Mutating an antibody Fv against an Acinetobacter sigma-70 region 4 protein

The starting design was an antibody Fv modelled against an RNA polymerase sigma-70 region 4 domain-containing protein from Acinetobacter, where it sat across a short loop and the nearby helices. Every structure and outcome here was computed, with nothing measured in a laboratory.

Target sequence: MEQNLPTTAEKLKQKSAERKQWLLDNQHALLSHDLTIKEISQKFNLTQSQIKWARIDLKKLLNIPKKPLAIVWVRAHQADLEQLSHVELQNKYQMTQGQVRHALRVLKKLKQNET

Starting design: VH: EVQLQQSGPELVQPGASVKISCKTSGYSFLKRRIHWVKQSHGKSLEWIGGIMFRDGEASYKQSFKDKATLTVDKSSSTAYMELNSLTSEDSAVYYCATLQLKYWGQGTLVTVSA VL: DILLTQSPAILSVSPGERVSFSCRASQSIFEDLHWFQQRINGSPRLLIEYADDLQSGIPSRFSGSGSGTDFTLTINSVESEDIADYYCQQNFDAVRTFGSGTKLEIK

A model of the two together, with the target as the first chain:
């Protein structure tokens, strides 16, 4: 029997470090673009919920930003952003110059991150 | 591969009309605008206008409003520009382009004889 | 209409030199300024989108900078294949406009 049991704080710290290392060791498979969540869950013999949470934690650990609301809107309207002028976008969507400028900057960053 | 293939060179008389074609392929252009650009010999590029394939809605630079007419035929994926009442000042190379002017046709030379 | 003023009209340089092209807009267009190359008998070719976004397939010796009204295209080491006319162009207004162009010559 162990004589020195770790405190609750020490247990949480140890478990967190082990989870972080596991996430890093498996990041290629966890973030795969070639596999569905179901396929990843089968690969690791974990539930789909466990894989979804693991991916969330790994993205936080790697400083991968969340998709902000502007990104969702920009992706939905990408065709117009790619072909309409700044002024035409303002008029069609009832947007300010600043709002259009921001949307175009978001699109630019999205395209730079795609291969 | 996006391709814009334009009709061949035109030699025309003053006062006549000419219709230039721009056949699109390698991409779905239904939600896209086709732009038309004029370049006189040794001079800069001048935007004429643009037309949406989906609804045929065209917009024009004011100076070309009475010179050029833009149309589309969705069934053949072809855009057209008609130039009317030609003068020597209309002698130029005319380009079609799409995707904020990223992809260009090869140009169509229009020569208005003296 | 938004006037784009390019200067100089002609740049004459030796191979390997760094060259810069200037474009000034008559009003702020934020980053909505694009650079084109046109070789003799060729169609315009997009080099730079949105002031500084180098297009796929364009050599890394090309770069762009600027915002608002003042924009620069730079070739950090000119090669003979770079002999061409260079145009700036804006998509800020519904009416698109081009600069008058700068001709690049090799001495």
């Amino acid at each position: 029997m162990e004589q020195n049991l770790p405190t609750t704080a020490e247990k949480l710290k140890q478990k967190s470090a082990e989870r972080k290392q596991w996430l890093l060791d498996n990041q290629h498979a966890l973030l795969s673009h070639d596999l569905t969540i179901k396929e990843i869950s089968q690969k690791f013999n974990l539930t789909q919920s466990q894989i979804k949470w693991a991916r969330i934690d790994l993205k936080k650990l790697l400083n991968i930003p969340k998709k902000p609301l502007a990104i969702v809107w920009v992706r939905a309207h990408q065709a117009d952003l790619e072909q309409l002028s700044h002024v035409e976008l303002q008029n069609k969507y009832q947007m300010t110059q600043g709002q259009v400028r921001h949307a175009l900057r978001v699109l630019k960053k999205l395209k730079q991150n795609e291969t | 591969e996006v391709q814009l293939q334009q009709s061949g060179p035109e030699l025309v008389q003053p006062g006549a009309s000419v219709k230039i074609s721009c056949k699109t392929s390698g991409y779905s252009f239904l939600k896209r605008r086709i732009h038309w650009v004029k370049q006189s010999h040794g001079k800069s590029l001048e935007w004429i206008g643009g037309i949406m394939f989906r609804d045929g809605e065209a917009s024009y630079k004011q100076s070309f409003k009475d010179k050029a007419t833009l149309t589309v035929d969705k069934s053949s994926s072809t855009a057209y520009m008609e130039l009317n009442s030609l003068t020597s000042e209309d002698s130029a190379v005319y380009y079609c382009a799409t995707l904020q002017l990223k992809y260009w046709g090869q140009g169509t030379l229009v020569t208005v004889s003296a | 209409d938004i006037l784009l003023t390019q200067s100089p009209a002609i740049l004459s340089v030796s191979p390997g030199e760094r060259v810069s092209f200037s474009c000034r807009a008559s009003q702020s267009i934020f980053e909505d300024l694009h650079w084109f190359q046109q070789r003799i008998n060729g169609s315009p070719r997009l080099l730079i989108e949105y002031a500084d976004d180098l297009q796929s397939g364009i050599p890394s010796r090309f770069s762009g900078s600027g915002s608002g009204t003042d924009f620069t295209l730079t070739i950090n080491s000119v090669e003979s294949e770079d002999i061409a006319d260079y145009y700036c162009q804006q998509n800020f207004d519904a009416v698109r406009t081009f600069g008058s162009g700068t001709k690049l010559e090799i001495k």

Numbering runs sequentially along each chain, and binder residues are marked heavy or light. The heavy chain lay mainly against target Ala79, Glu82 and Gln83. The third light-chain loop made backbone hydrogen bonds along target Ser85 to Val87, while heavy Arg33 and light Arg96 both paired with target Glu88. Acidic light-chain residues met target Arg101, Arg105 and Lys108. Each candidate was built on the reference, meaning the best design so far.

The first candidate was heavy p.Leu99Asn + light p.Tyr50Trp. The leucine had only grazed target Glu82, and the tyrosine target Leu81, Leu104 and Lys108. After these mutations, the binder was predicted to bind about as before, so neither was kept. The asparagine hydrogen-bonded to target Gln83 and the tryptophan rested against Leu104 and Lys108, but heavy Lys31 lost its backbone bond to target Gln83, perhaps offsetting the gains.

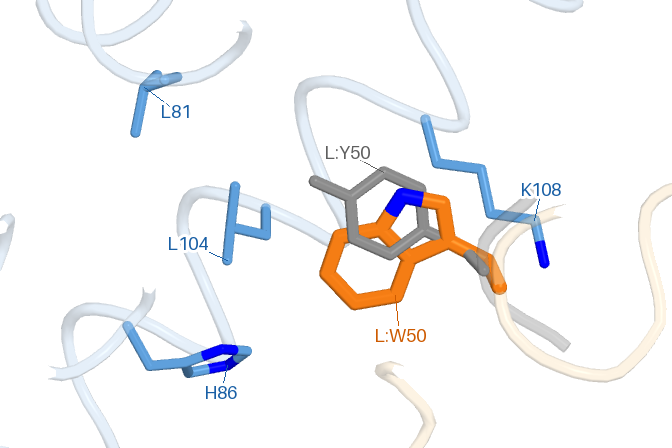
Light p.Tyr50Trp near target Leu81, His86, Leu104 and Lys108, with the old side chain gray, the new one orange and target residues blue. Dashes in these pictures mark polar contacts in a single prediction; some don't hold up in repeat predictions, and the text doesn't count them.

Next came light p.Glu31Asp + light p.Ala94Val. The glutamate had formed salt bridges with target Arg101 and Arg105, while the alanine had touched target Glu88 and made a backbone bond to Ser85. Following the change, the target was expected to be bound less well than by the reference. No reliable pose emerged. A shorter acid might reach the arginines poorly, but the two effects could not be separated.

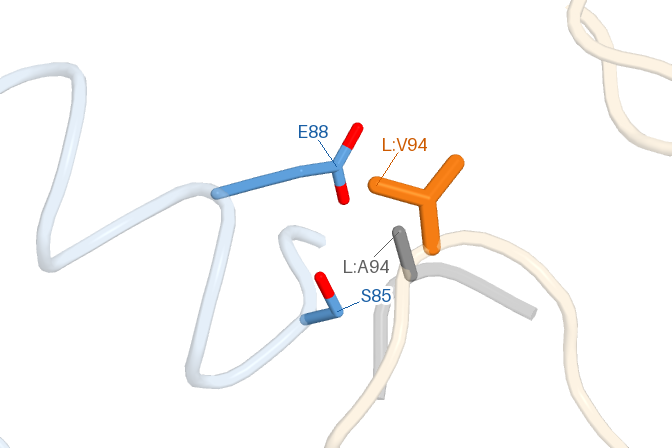
Light p.Ala94Val beside target Ser85 and Glu88.

Light p.Ala94Asn changed only that alanine beside target Ser85 and Glu88. Versus the reference, it bound worse in the prediction. The complex was too uncertain to interpret, though a polar amide may have been costly to bury there.

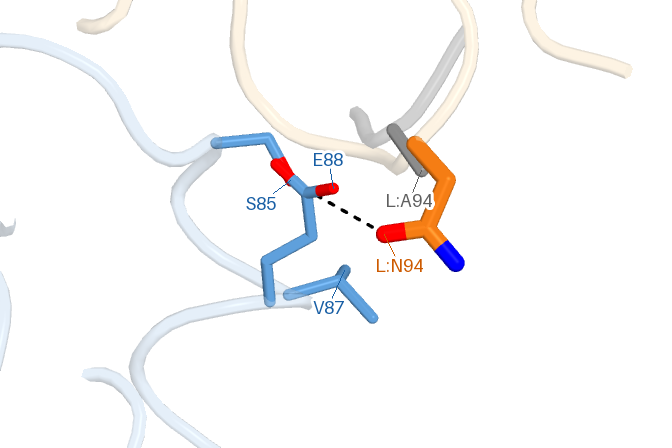
Light p.Ala94Asn near target Ser85, Val87 and Glu88.

Light p.Phe30Leu + light p.Ala94Val replaced the same alanine along with a ring that had lain against target His86, Gln97 and Arg101. After these mutations, predicted binding was tighter, and this became the reference. The leucine kept the ring's partners, the valine reached target Val87 as well as Glu88, and light Phe92 gained contact with target Gln97. Added hydrophobic contact plausibly helped, although neither mutation was tested alone. The result also cast suspicion on light Asp31 in the earlier pairing.

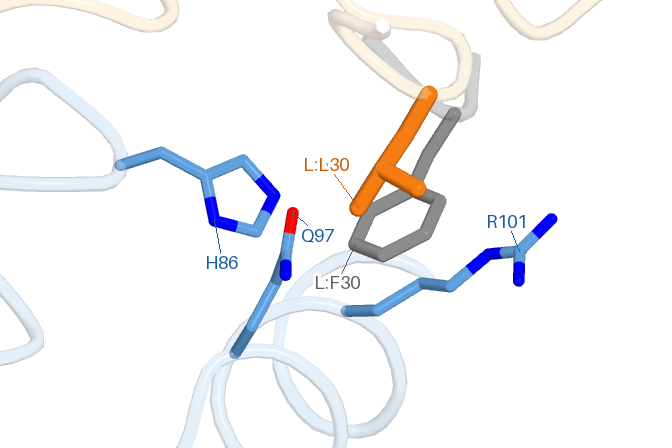
Light p.Phe30Leu among target His86, Gln97 and Arg101.

Heavy p.Leu99Met + light p.Leu30Tyr altered the leucine skimming target Glu82 and the one now against target His86, Gln97 and Arg101. Following this, the target was predicted to be held less well than by the reference. The binder could not be placed with confidence, leaving the cause open.

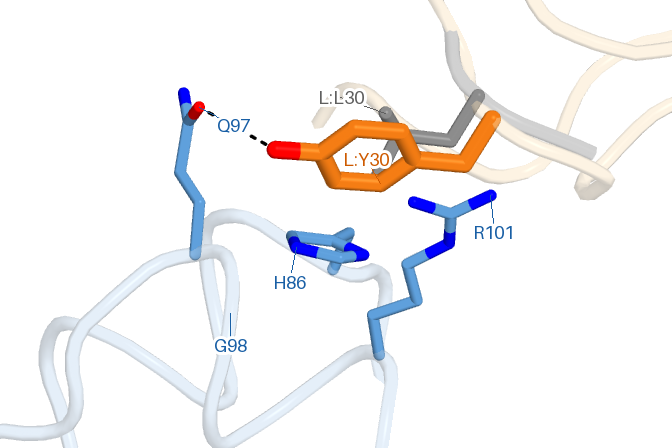
Light p.Leu30Tyr near target His86, Gln97, Gly98 and Arg101.

Light p.Arg96Thr replaced an arginine that had bonded to the backbone of target Gln83, touched Ser85 and paired with Glu88. Versus the reference, computed binding was weaker. There was no dependable pose, but a short, neutral threonine presumably could supply neither the reach nor the charge.

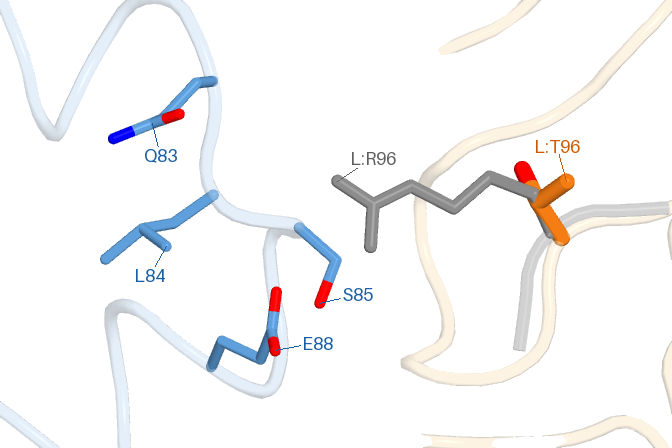
Light p.Arg96Thr near target Gln83, Leu84, Ser85 and Glu88.

Heavy p.Arg33Tyr + light p.Arg96Tyr exchanged both arginines that had engaged target Gln83 and Glu88. After these mutations, the binder was expected to bind far more loosely. Its placement was uncertain, but leaving target Glu88 without either positive partner was a likely cause.

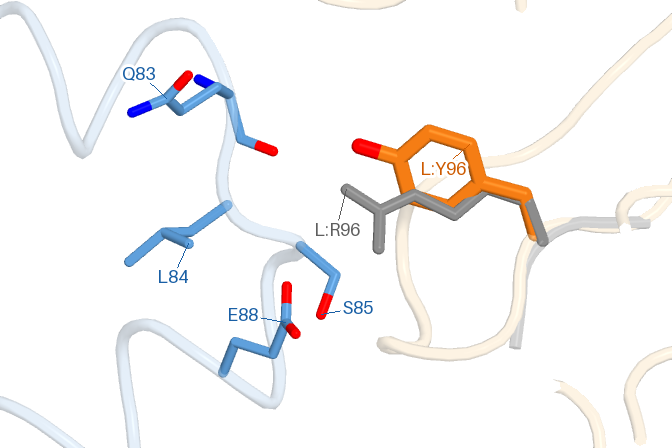
Light p.Arg96Tyr, laid onto the earlier design's pose, near target Gln83, Leu84, Ser85 and Glu88.

Heavy p.Gln100Tyr changed a glutamine in the third heavy-chain loop that had rested on target Glu82 and Gln83. Following it, the modelled hold on the target was weaker than the reference's. The tyrosine touched only Glu82, although light Asn91 gained contact with target Ser85. The bulky ring may have been unable to settle against target Gln83.

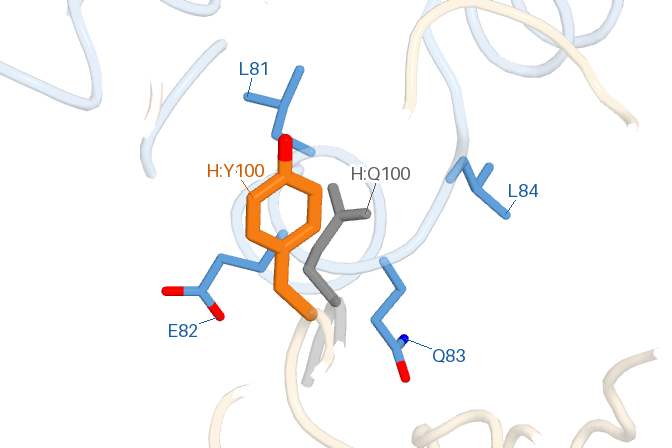
Heavy p.Gln100Tyr beside target Leu81, Glu82, Gln83 and Leu84.

Light p.Asp32Tyr replaced an aspartate in the first light-chain loop that had just brushed target His86. Versus the reference, it was predicted to bind better, and it was carried forward. The tyrosine hydrogen-bonded to target His86 and lay against both His86 and Leu104. Its ring probably filled a partly hydrophobic space while still offering a polar group. Among other shifts, the salt bridge to target Lys108 passed from light Asp52 to light Asp53.

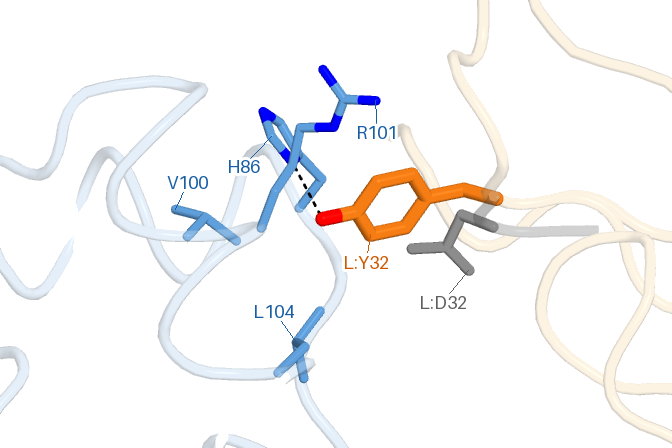
Light p.Asp32Tyr among target His86, Val100, Arg101 and Leu104.

Heavy p.Ser28Asp + heavy p.Arg33Leu altered the first heavy-chain loop. The serine had made no lasting contact, whereas the arginine had a backbone bond to target Gln83 and a salt bridge to Glu88. After these mutations, predicted binding was far tighter, and both entered the reference. The leucine kept the backbone bond and also nestled against target Gln83, while the aspartate found no steady partner. With light Arg96 still serving target Glu88, close packing may have been worth more than a second charge, though an indirect contribution from the aspartate could not be excluded.

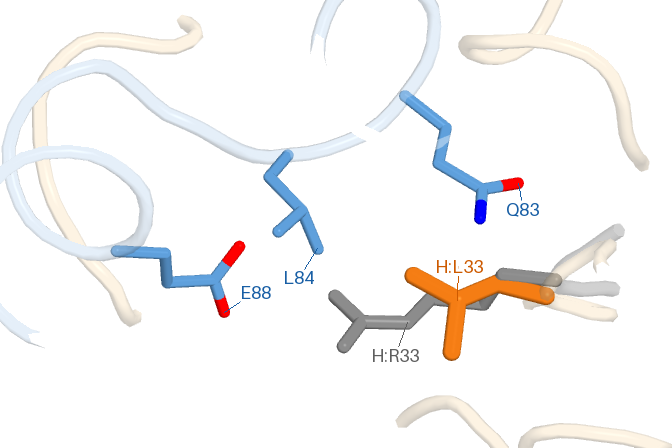
Heavy p.Arg33Leu near target Gln83, Leu84 and Glu88.

In light p.Glu31Gln + light p.Phe92Lys, the old glutamate had paired with target Arg101, and the phenylalanine had met target His86 and Val87 through both packing and backbone bonds. Following the change, the target was expected to be bound far less well than by the reference. The glutamine scarcely reached Arg101, and the lysine kept the backbone bonds but no longer covered Val87. Losing a salt bridge and hydrophobic contact, while adding positive charge near a basic patch, could explain the drop.

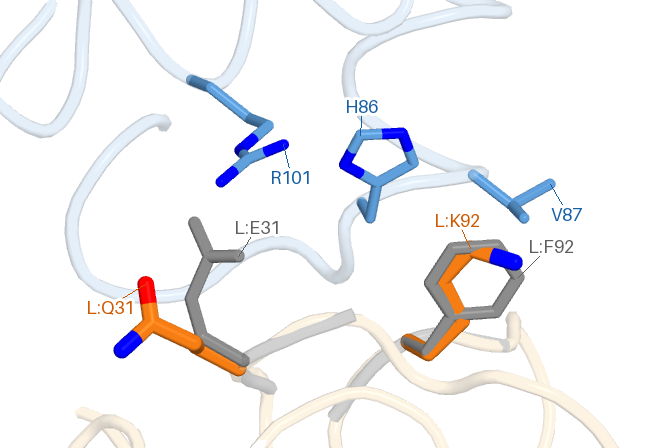
Light p.Phe92Lys + light p.Glu31Gln near target His86, Val87 and Arg101.

Heavy p.Leu33Glu + light p.Phe92Pro replaced the leucine on target Gln83 and the phenylalanine on target His86 and Val87. Versus the reference, this bound far worse in the computation, and no trustworthy arrangement appeared. Proline lacks a backbone amide hydrogen and might have disrupted the backbone pairing, while the glutamate might have repelled target Glu88.

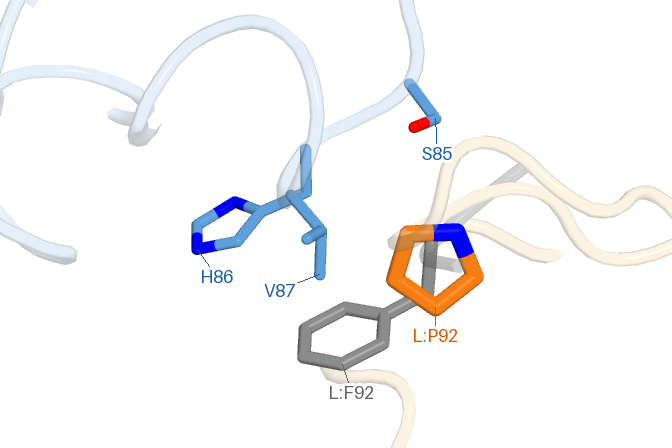
Light p.Phe92Pro, laid onto the earlier design's pose, beside target Ser85, His86 and Val87.

Light p.Tyr32Gln + light p.Asn91Tyr changed two partners of target His86. The old tyrosine had also touched target Leu104, and the asparagine Ser85. After these mutations, the binder was predicted to bind more loosely. Light Tyr91 kept its backbone bond, spread over target Gln83 to Ser85 and bonded to the Gln83 backbone. Light Gln32, however, lost target Leu104 and the hydrogen bond to His86, which may have outweighed those additions.

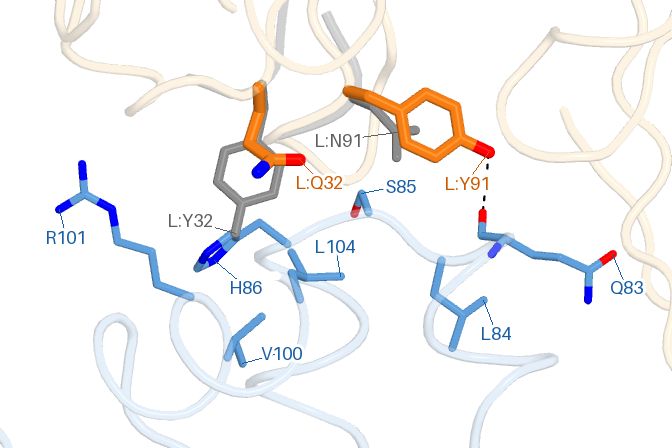
Light p.Asn91Tyr + light p.Tyr32Gln near target Gln83 to His86, Val100, Arg101 and Leu104.

Heavy p.Gln100Asn shortened the side chain lying on target Glu82 and Gln83. Following it, the target was expected to be bound about as well as by the reference, which stayed unchanged. The asparagine retained only Gln83. Since tyrosine had retained only Glu82 and fared worse, target Gln83 seemed the more useful contact.

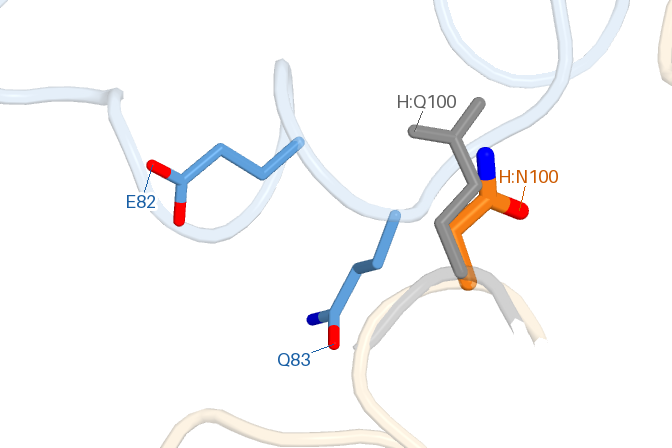
Heavy p.Gln100Asn beside target Glu82 and Gln83.

Light p.Phe92Ser changed only the residue covering target His86 and Val87. Versus the reference, predicted binding was far weaker, and the pose was unresolved. Serine can make the same backbone bonds, so the ring itself probably mattered, by burying surface or steadying the loop.

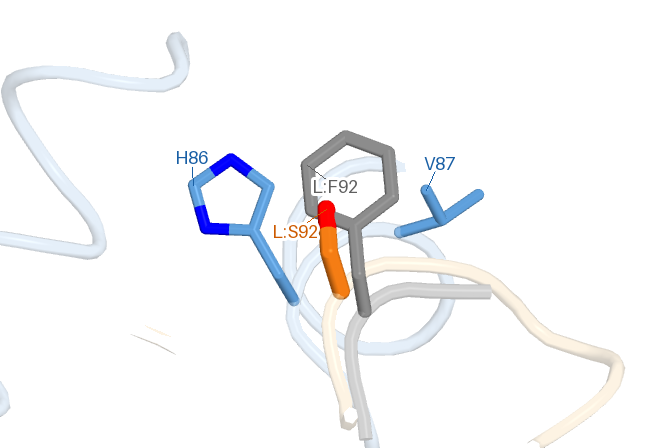
Light p.Phe92Ser beside target His86 and Val87.

Heavy p.Leu99Met, now alone, replaced a leucine that no longer had a consistent target contact. After this mutation, modelled binding was much as before, and it was not adopted. The methionine merely grazed target Glu82. This tolerance suggested that light Tyr30 had caused the earlier paired loss, though the reference had since changed.

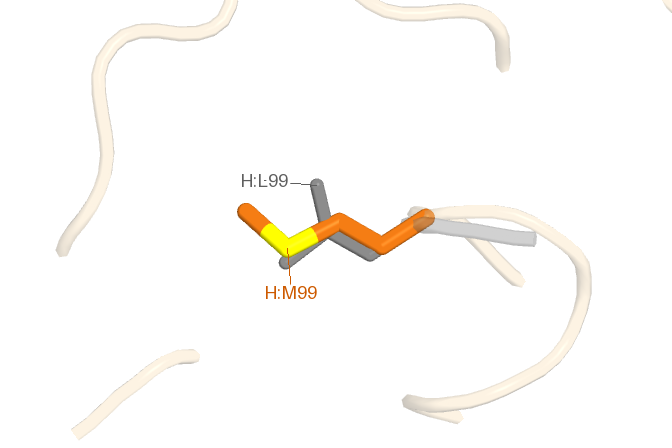
Heavy p.Leu99Met, with no target residue close enough to be drawn.

Light p.Tyr32Thr + light p.Val94Leu exchanged the tyrosine on target His86 and Leu104 and the valine on target Val87 and Glu88. Following this, the target was predicted to be bound less well than by the reference. The leucine kept the valine's partners, whereas the threonine touched His86 without a hydrogen bond and missed Leu104. Removal of the tyrosine was again the likelier cause.

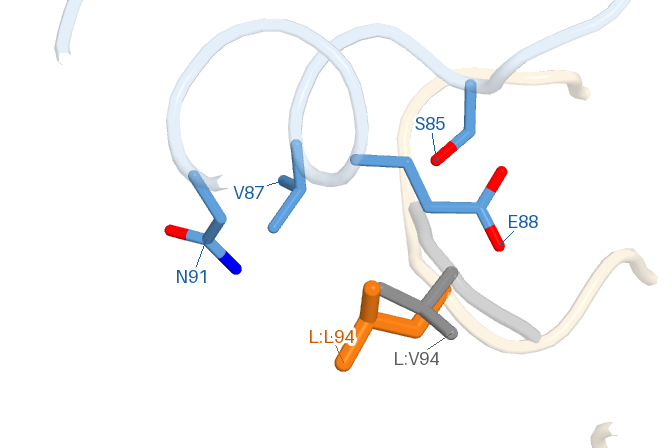
Light p.Val94Leu, with the old binder laid onto the new pose, near target Ser85, Val87, Glu88 and Asn91.

Light p.Tyr32Glu + light p.Arg96Ile replaced that same tyrosine and the arginine engaging target Gln83 and Glu88. Versus the reference, computed binding was far worse. No pose was firm enough to read, but isoleucine could not form a salt bridge, and glutamate probably suited the surface near target Leu104 poorly.

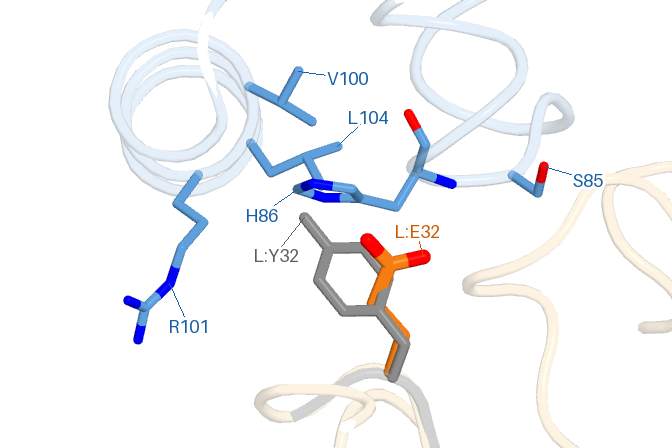
Light p.Tyr32Glu, laid onto the earlier design's pose, near target Ser85, His86, Val100, Arg101 and Leu104.

The best design overall carried heavy p.Ser28Asp + heavy p.Arg33Leu + light p.Phe30Leu + light p.Asp32Tyr + light p.Ala94Val. It was predicted to bind far better than the start, with moderate confidence in its modelled interface.

Final design: VH: EVQLQQSGPELVQPGASVKISCKTSGYDFLKRLIHWVKQSHGKSLEWIGGIMFRDGEASYKQSFKDKATLTVDKSSSTAYMELNSLTSEDSAVYYCATLQLKYWGQGTLVTVSA VL: DILLTQSPAILSVSPGERVSFSCRASQSILEYLHWFQQRINGSPRLLIEYADDLQSGIPSRFSGSGSGTDFTLTINSVESEDIADYYCQQNFDVVRTFGSGTKLEIK

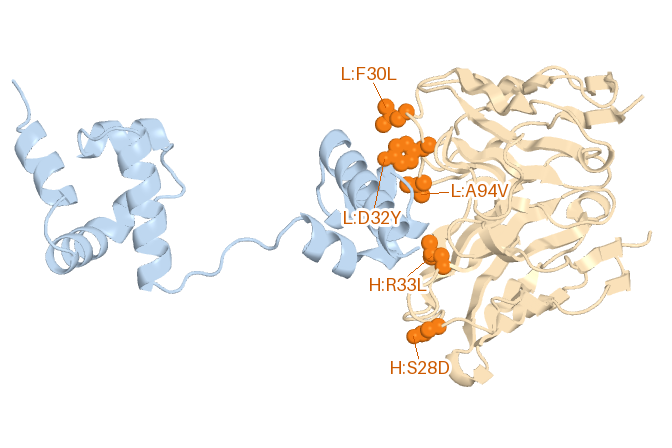
The whole final complex, with the target pale blue, the binder pale orange and side chains that differ from the start as orange spheres.

The predictions favored a binder that paired its backbone with target His86 and Val87 and surrounded them with well-fitted side chains. The clearest support was for light Phe92 over those residues, light Tyr32 between target His86 and Leu104, and light Arg96 reaching target Glu88 and the Gln83 backbone. Paired mutations gave more tentative support to aliphatic residues at heavy Leu33, light Leu30 and light Val94, and to light Glu31 opposite target Arg101. Heavy position 100 accepted either amide against target Gln83, and heavy position 99 appeared tolerant. The predictions disfavored removing the rings at light 32 and 92 or the charge at light 96, and placing asparagine at light 94 or tyrosine at heavy 100.